The target is a fimbrial-type adhesion domain-containing protein from Enterobacterales, possibly a single domain of it. The site is a patch of strands and adjoining loops, approached by a nanobody.

Target sequence: MKNRLWKSTSGLFLLAALSSTASAAGDQTAVMVTANVVASPCVVLSPNLTIPLGNIEASTLESANVYTAWSEMTSTATIKLANCPAGTTEVLMTFTGPPDPNGGVGSFLNMDTGTGAATNVSVQLKPSGSTDPIRNNEVMDIPIETGAALIPLSARLYTKSGGVTPGRVSSVINVAFSYK

Starting nanobody: QVQLVESGGGSVQAGGSLRLSCAASGRTSSLELVAWFRQAPGKERENVAVILADPPIGYYAESVKGRFTISRDNAKNTVYLQMNSLKPEDTAVYYCAATDKYTTRFSKPESYDYWGQGTQVTVSS

Predicted complex (target, then binder):
Amino acid sequence: MKNRLWKSTSGLFLLAALSSTASAAGDQTAVMVTANVVASPCVVLSPNLTIPLGNIEASTLESANVYTAWSEMTSTATIKLANCPAGTTEVLMTFTGPPDPNGGVGSFLNMDTGTGAATNVSVQLKPSGSTDPIRNNEVMDIPIETGAALIPLSARLYTKSGGVTPGRVSSVINVAFSYK
Amino acid sequence: QVQLVESGGGSVQAGGSLRLSCAASGRTSSLELVAWFRQAPGKERENVAVILADPPIGYYAESVKGRFTISRDNAKNTVYLQMNSLKPEDTAVYYCAATDKYTTRFSKPESYDYWGQGTQVTVSS
């Protein structure tokens, strides 16, 4: 019987904006990788992050093309990678979520569809050091220093059309890691 | 509003051990990153190790990995650097530094707001 040497796993982060109930941590099923891995992946500390955005004041989002303030970059809103092996110099992060087709560049869908969900609003995400919201499927390169990487995140609400109705906002943004 | 005081420096022969302490006072609940830096004469200050508040995981420069261990005791507001298998090239002034800001540049001195005055470590052949 062949023993599997080890399983390649991609870290899957579930990032929820304005949800007091985080989705269950995305468990990565084992994925068979056909290429040799030069270095083993870093350890992902606290793989589930929740960025609370508080209540929406509808009057602040009445006009088109308006944003709330960016959330604070707290410990619980920071991607933390540790124990990166020697020879690994950068982490590449791919941020993926459902884009908001009515929200413009860098806008993720409010996934809450229930009664009381906010309308006409999308979620934007900005990693530390960026001036712009990250786009769906955008890859971000972060240097690994002292065997580690720390990536603080901020989120905000945005409305392209205005006329936001108050309510719940929930958006799940996945982060996939690769290394070089 | 945070003061850091290092202690535990001294002289030791190569292969020996020392334990440095960094005692923090003031508004210590805001210390998210605590680091040890060192500076040898004529050289730039370099990061040795960093520890997070939560989880309290240590990060290490390659030159000290496997020999040095950073730890923190939040009840005492103290961070330790256990230095084992010391080499003459470890001779430097060691500084404790802290910040309440998360940053991707956590190995850089300019990312830290609070600094101790330093403690001398001398490793003789």

Numbering runs sequentially along each chain rather than following an antibody scheme. Initially, the nanobody's CDR2 lies against target L45, K80, A148 and L150, while CDR3 spans target S75, T78, K80, E145, L150 and P152. All structures and outcomes here are computed, so experiments might show something different. Every mutation is in the nanobody and is compared with the parent sequence, the best design up to that point.

## Mutant 1: P55Q

P55 in CDR2 packs against the target's L45. By the model's reckoning, P55Q is a weaker binder than the parent sequence. It has no reliable pose to inspect, but a flexible, polar glutamine may be a poor substitute for a compact ring beside leucine.

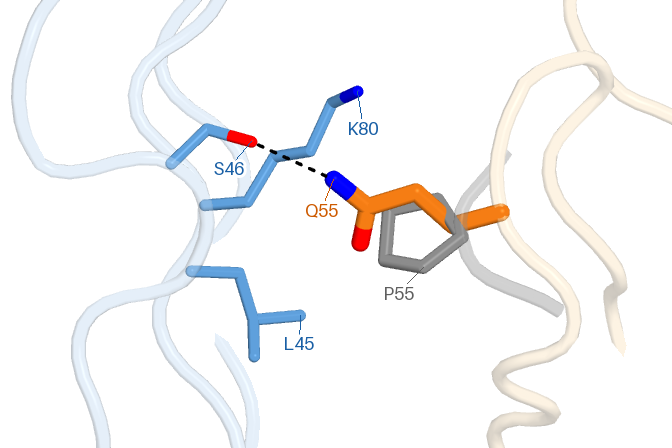
P55Q near target L45, S46 and K80, with the old side chain gray, the new one orange and target residues blue. Each close-up shows one of several predicted models, with close polar atoms joined by dashes; some don't hold up in repeat predictions, and the text doesn't count them.

## Mutant 2: D54E

D54 in CDR2 makes a backbone hydrogen bond with target K80. Lengthening it to glutamate probably leaves affinity level with the parent sequence. E54 keeps that bond and adds another with target S75, apparently to little effect, so aspartate stays.

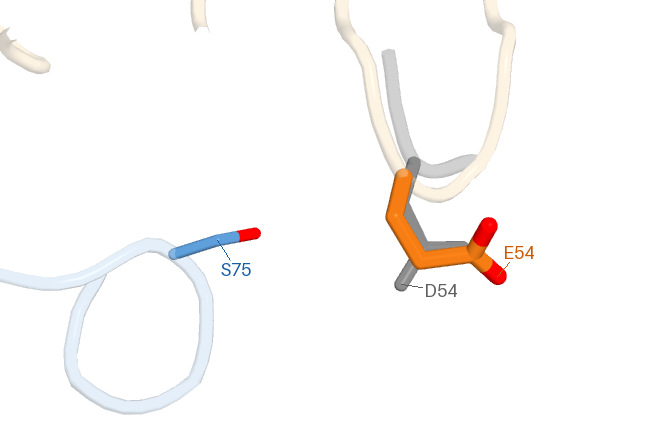
D54E beside target S75.

## Mutant 3: T104M

T104 in CDR3 only grazes target E145, L150, I151 and P152. The T104M substitution is predicted to enhance affinity. Methionine packs against target S128, I142 and I151, suggesting that its long, nonpolar side chain reaches a hydrophobic surface that threonine cannot. M104 is carried forward.

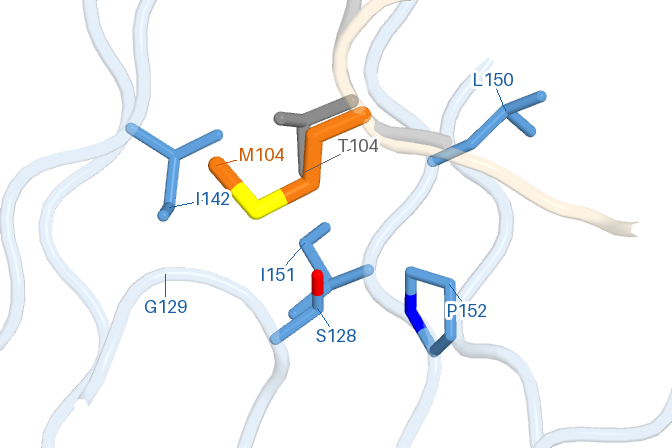
T104M among target S128, G129, I142, L150, I151 and P152.

## Mutant 4: Y59F

Y59 in CDR2 rests on target A82 and A148 in the current parent. In the model, Y59F behaves as a greatly improved binder. The ring keeps both alanines and also packs on target L150. Removing the hydroxyl probably lets it settle against this nonpolar patch without burying a polar group. The parent sequence is now T104M/Y59F.

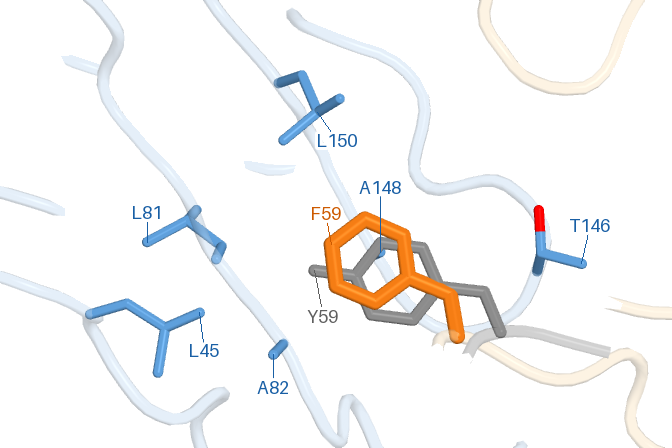
Y59F with target L45, L81, A82, T146, A148 and L150.

## Mutant 5: L33A

L33 in CDR1 packs against target L150. L33A is computed to bind far more weakly than the parent sequence. The model cannot place this mutant with confidence; shortening the side chain may remove support from both L150 and the neighboring nanobody loops.

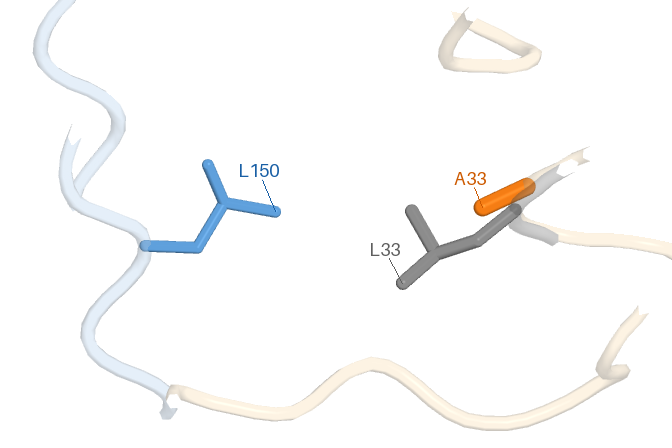
L33A beside target L150.

## Mutant 6: T103V

T103 in CDR3 makes only glancing contact with target L150 and P152. The affinity of T103V probably matches that of the parent sequence. Valine remains just as peripheral. Nearby, nanobody R105 gains a salt bridge and F106 and S107 gain backbone hydrogen bonds, all with target E145, yet these bring no evident benefit. Threonine is kept.

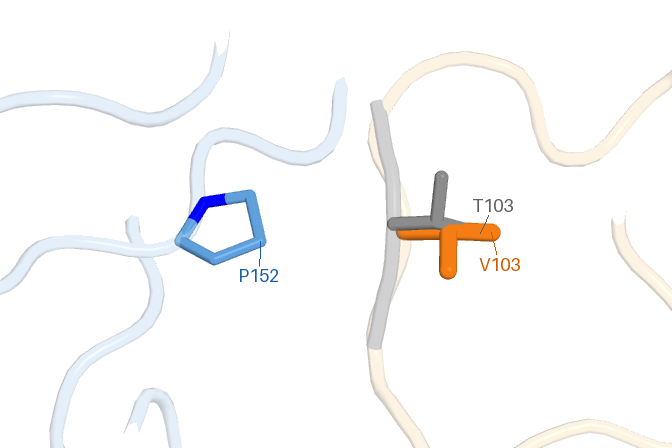
T103V beside target P152.

## Mutant 7: I57P

I57 in CDR2 packs on target L45. The I57P substitution is expected to reduce affinity. Proline hardly reaches L45, so the likely cost is lost hydrophobic packing, perhaps compounded by its restriction of the backbone.

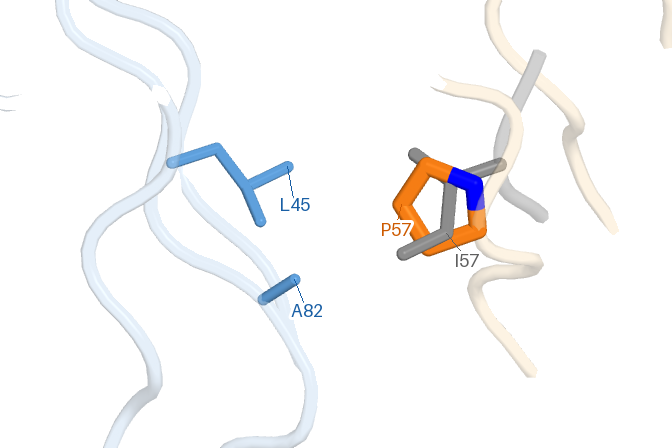
I57P with target L45 and A82.

## Mutant 8: D54S

In this parent, D54 has backbone hydrogen bonds with target S75 and K80. D54S behaves in the model as an equivalent binder. Serine retains only the K80 bond. Since glutamate is also tolerated, neither length nor charge seems to matter much here, and D54 remains.

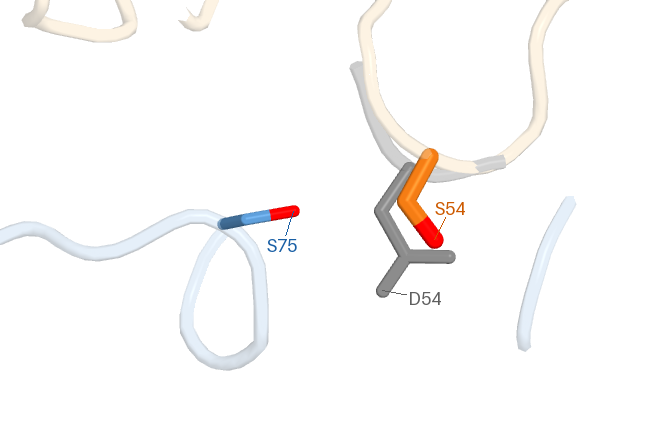
D54S beside target S75.

## Mutant 9: F106Y

F106 in CDR3 lies against target E145, A148, A149 and L150. The model makes F106Y a weaker binder than the parent sequence. Tyrosine hydrogen-bonds to target T146 and the backbone of E145 and A148, but loses the packing on A149. The new bonds may not repay the cost of stripping water from the hydroxyl and disturbing the ring's fit.

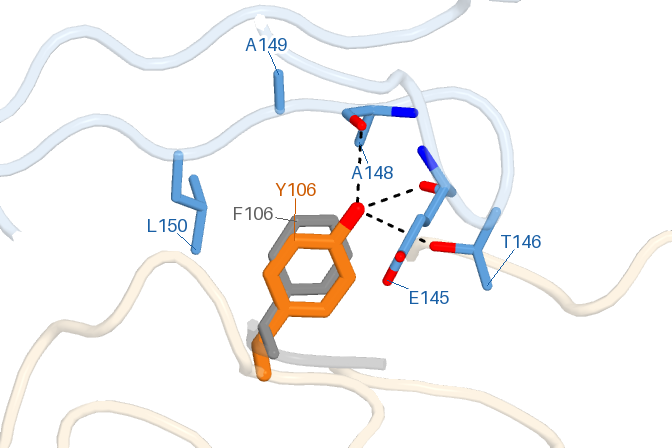
F106Y against target E145, T146, A148, A149 and L150.

## Mutant 10: K108H

K108 in CDR3 forms a salt bridge with target E145. With K108H, predicted affinity stays about level. Histidine only brushes E145, suggesting that the bridge contributes little, as is common for charge pairs exposed to water. The parent keeps its lysine.

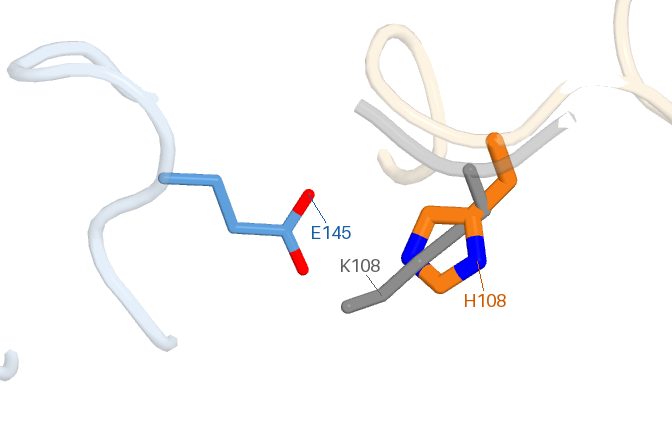
K108H beside target E145.

## Mutant 11: L52N

L52 in CDR2 packs against target K80 and L150. The L52N substitution sharply reduces predicted affinity. Asparagine loses L150 and scarcely meets K80, and a new hydrogen bond from nanobody Y102 to K80 does not compensate. A polar amide is probably ill suited to covering leucine and the aliphatic stem of lysine.

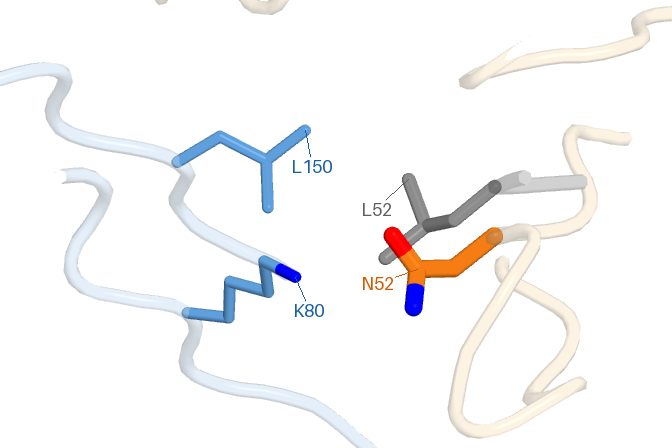
L52N with target K80 and L150.

## Mutant 12: F59W

F59 sits on target A82, A148 and L150. F59W behaves as a compromised binder in the model. Tryptophan keeps A148 and L150 but gives up A82, packing on and hydrogen-bonding to target T146 instead. Taken with the tyrosine result, this suggests that the patch suits a modest, wholly nonpolar ring, and F59 stays.

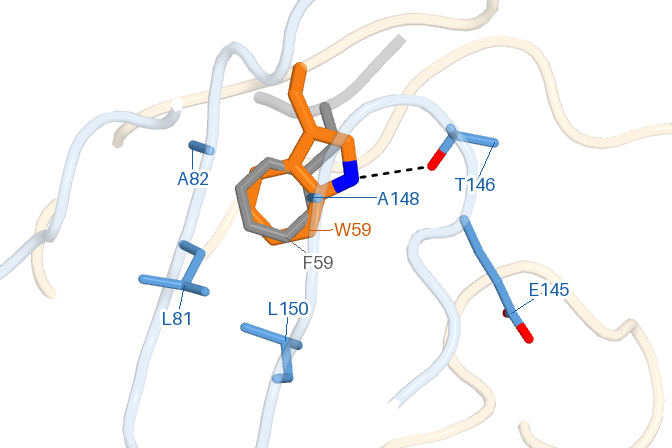
F59W among target L81, A82, E145, T146, A148 and L150.

## Mutant 13: L33W

L33, which contacts target L150, now becomes tryptophan. By the model's estimate, L33W is a much weaker binder than the parent sequence. W33 still packs on L150, but nanobody Y102 loses its packing on target T78, K80 and L150 and moves against T74. The bulky ring appears to displace CDR3. With alanine also costly, this position seems to need a side chain of about leucine's size.

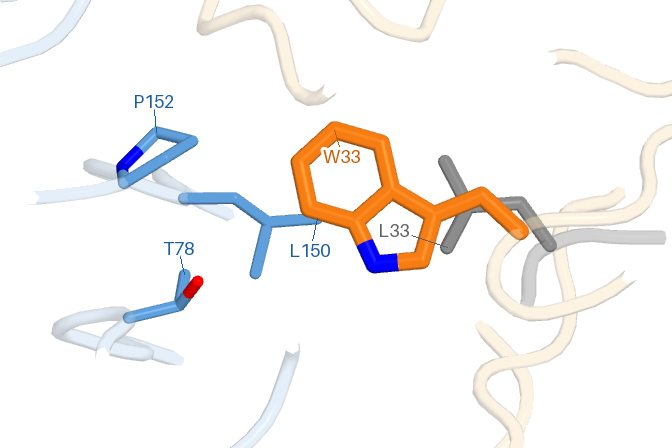
L33W with target T78, L150 and P152.

## Mutant 14: P55H

In the current parent, P55 leans on target K80. The affinity of P55H is probably about the same as the parent's. Histidine packs on target L45, while nanobody D54 gains a salt bridge with K80 and I57 gains packing on target A82. A ring may serve here where glutamine does not, although the contacts do not settle why. Proline is retained.

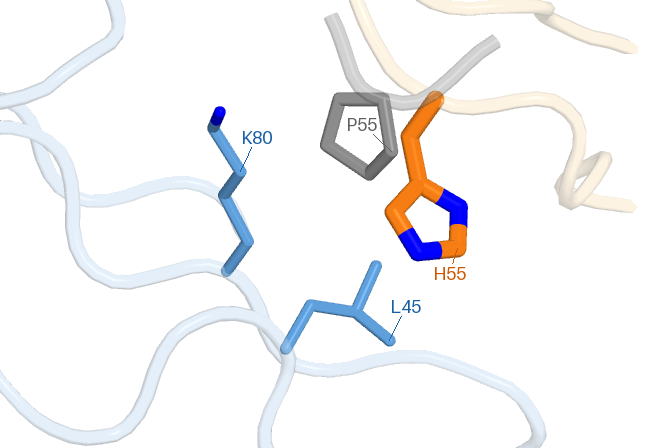
P55H with target L45 and K80.

## Mutant 15: Y102M

Y102 in CDR3 hydrogen-bonds to target S75 and packs on S75, T78, K80 and L150. The Y102M substitution is computed to enhance affinity. Methionine gives up the hydrogen bond and the K80 contact, keeps the other packing and adds target P152. Its flexible, nonpolar chain probably follows this surface better than a rigid ring. The parent sequence becomes T104M/Y59F/Y102M.

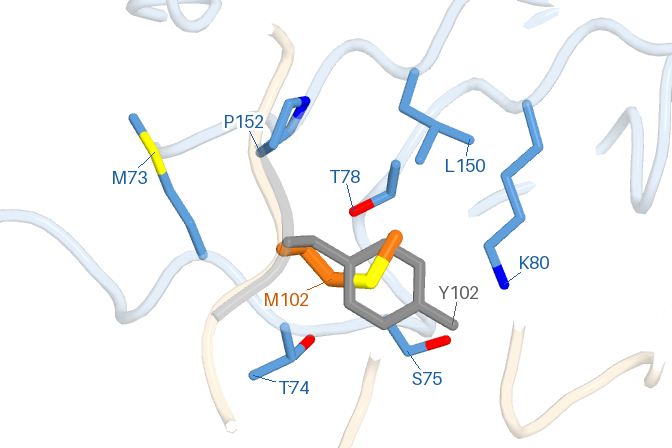
Y102M among target M73, T74, S75, T78, K80, L150 and P152.

## Mutant 16: D54E

D54 still has its backbone hydrogen bond with target K80 in the new parent. In this background, D54E behaves as an equivalent binder in the model. Glutamate preserves the bond, consistent with a contact that depends little on the side chain. Aspartate is kept.

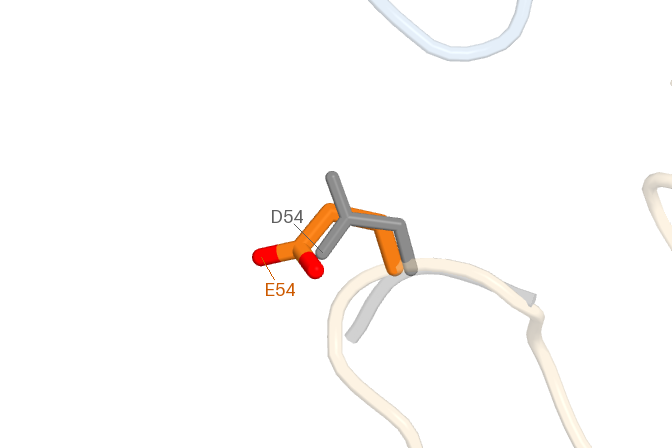
D54E, with no target residue close enough to be drawn.

## Mutant 17: M104H

M104 packs on target S128 and I142. By the model's reckoning, M104H is a weaker binder than the parent sequence. Histidine packs on and hydrogen-bonds to S128 but loses I142. Elsewhere, nanobody D54 loses its bond with target K80, while L52 gains packing on K80 and M102 on target T74. Neither threonine nor histidine packs on I142, so that hydrophobic contact likely underlies methionine's advantage.

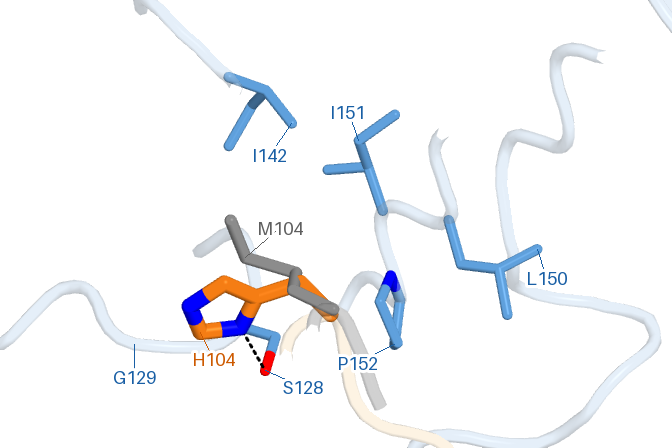
M104H among target S128, G129, I142, L150, I151 and P152.

## What the target wants

The best design is Y59F/Y102M/T104M, which has a confidently modelled interface and is predicted to bind far better than the starting nanobody.

Final sequence: QVQLVESGGGSVQAGGSLRLSCAASGRTSSLELVAWFRQAPGKERENVAVILADPPIGFYAESVKGRFTISRDNAKNTVYLQMNSLKPEDTAVYYCAATDKMTMRFSKPESYDYWGQGTQVTVSS

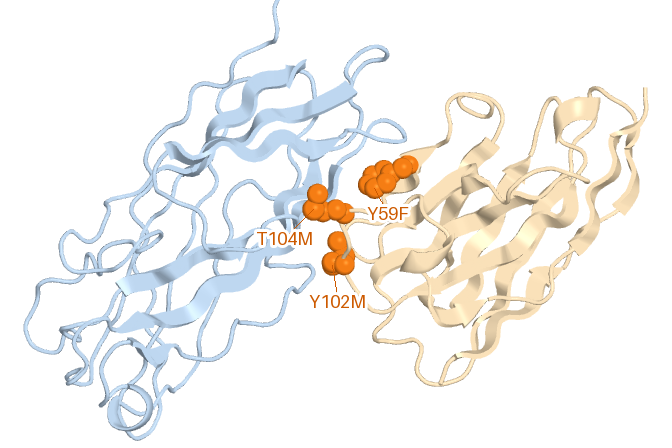
The final complex, with the target pale blue, the nanobody pale orange and the side chains that differ from the start as orange spheres.

The predictions favor close nonpolar packing around the target's L150, which nanobody L52, F59, M102 and F106 all contact. They favor leucine at nanobody positions 33 and 52, phenylalanine at 59 and 106, and methionine at 102 and 104, the latter reaching target I142. Against target L45, isoleucine is preferred to proline at 57, while 55 accepts proline or histidine better than glutamine. Nanobody positions 54, 103 and 108 tolerate the replacements tried.

The predictions argue against greatly shrinking or enlarging L33, putting a polar side chain at 52 or 104, or adding a hydroxyl at 59 or 106 or extra bulk at 59. Above all, they discourage trading hydrophobic contact for hydrogen bonds: F106Y, F59W and M104H each gain polar contacts, lose nonpolar ones and are predicted to bind more weakly.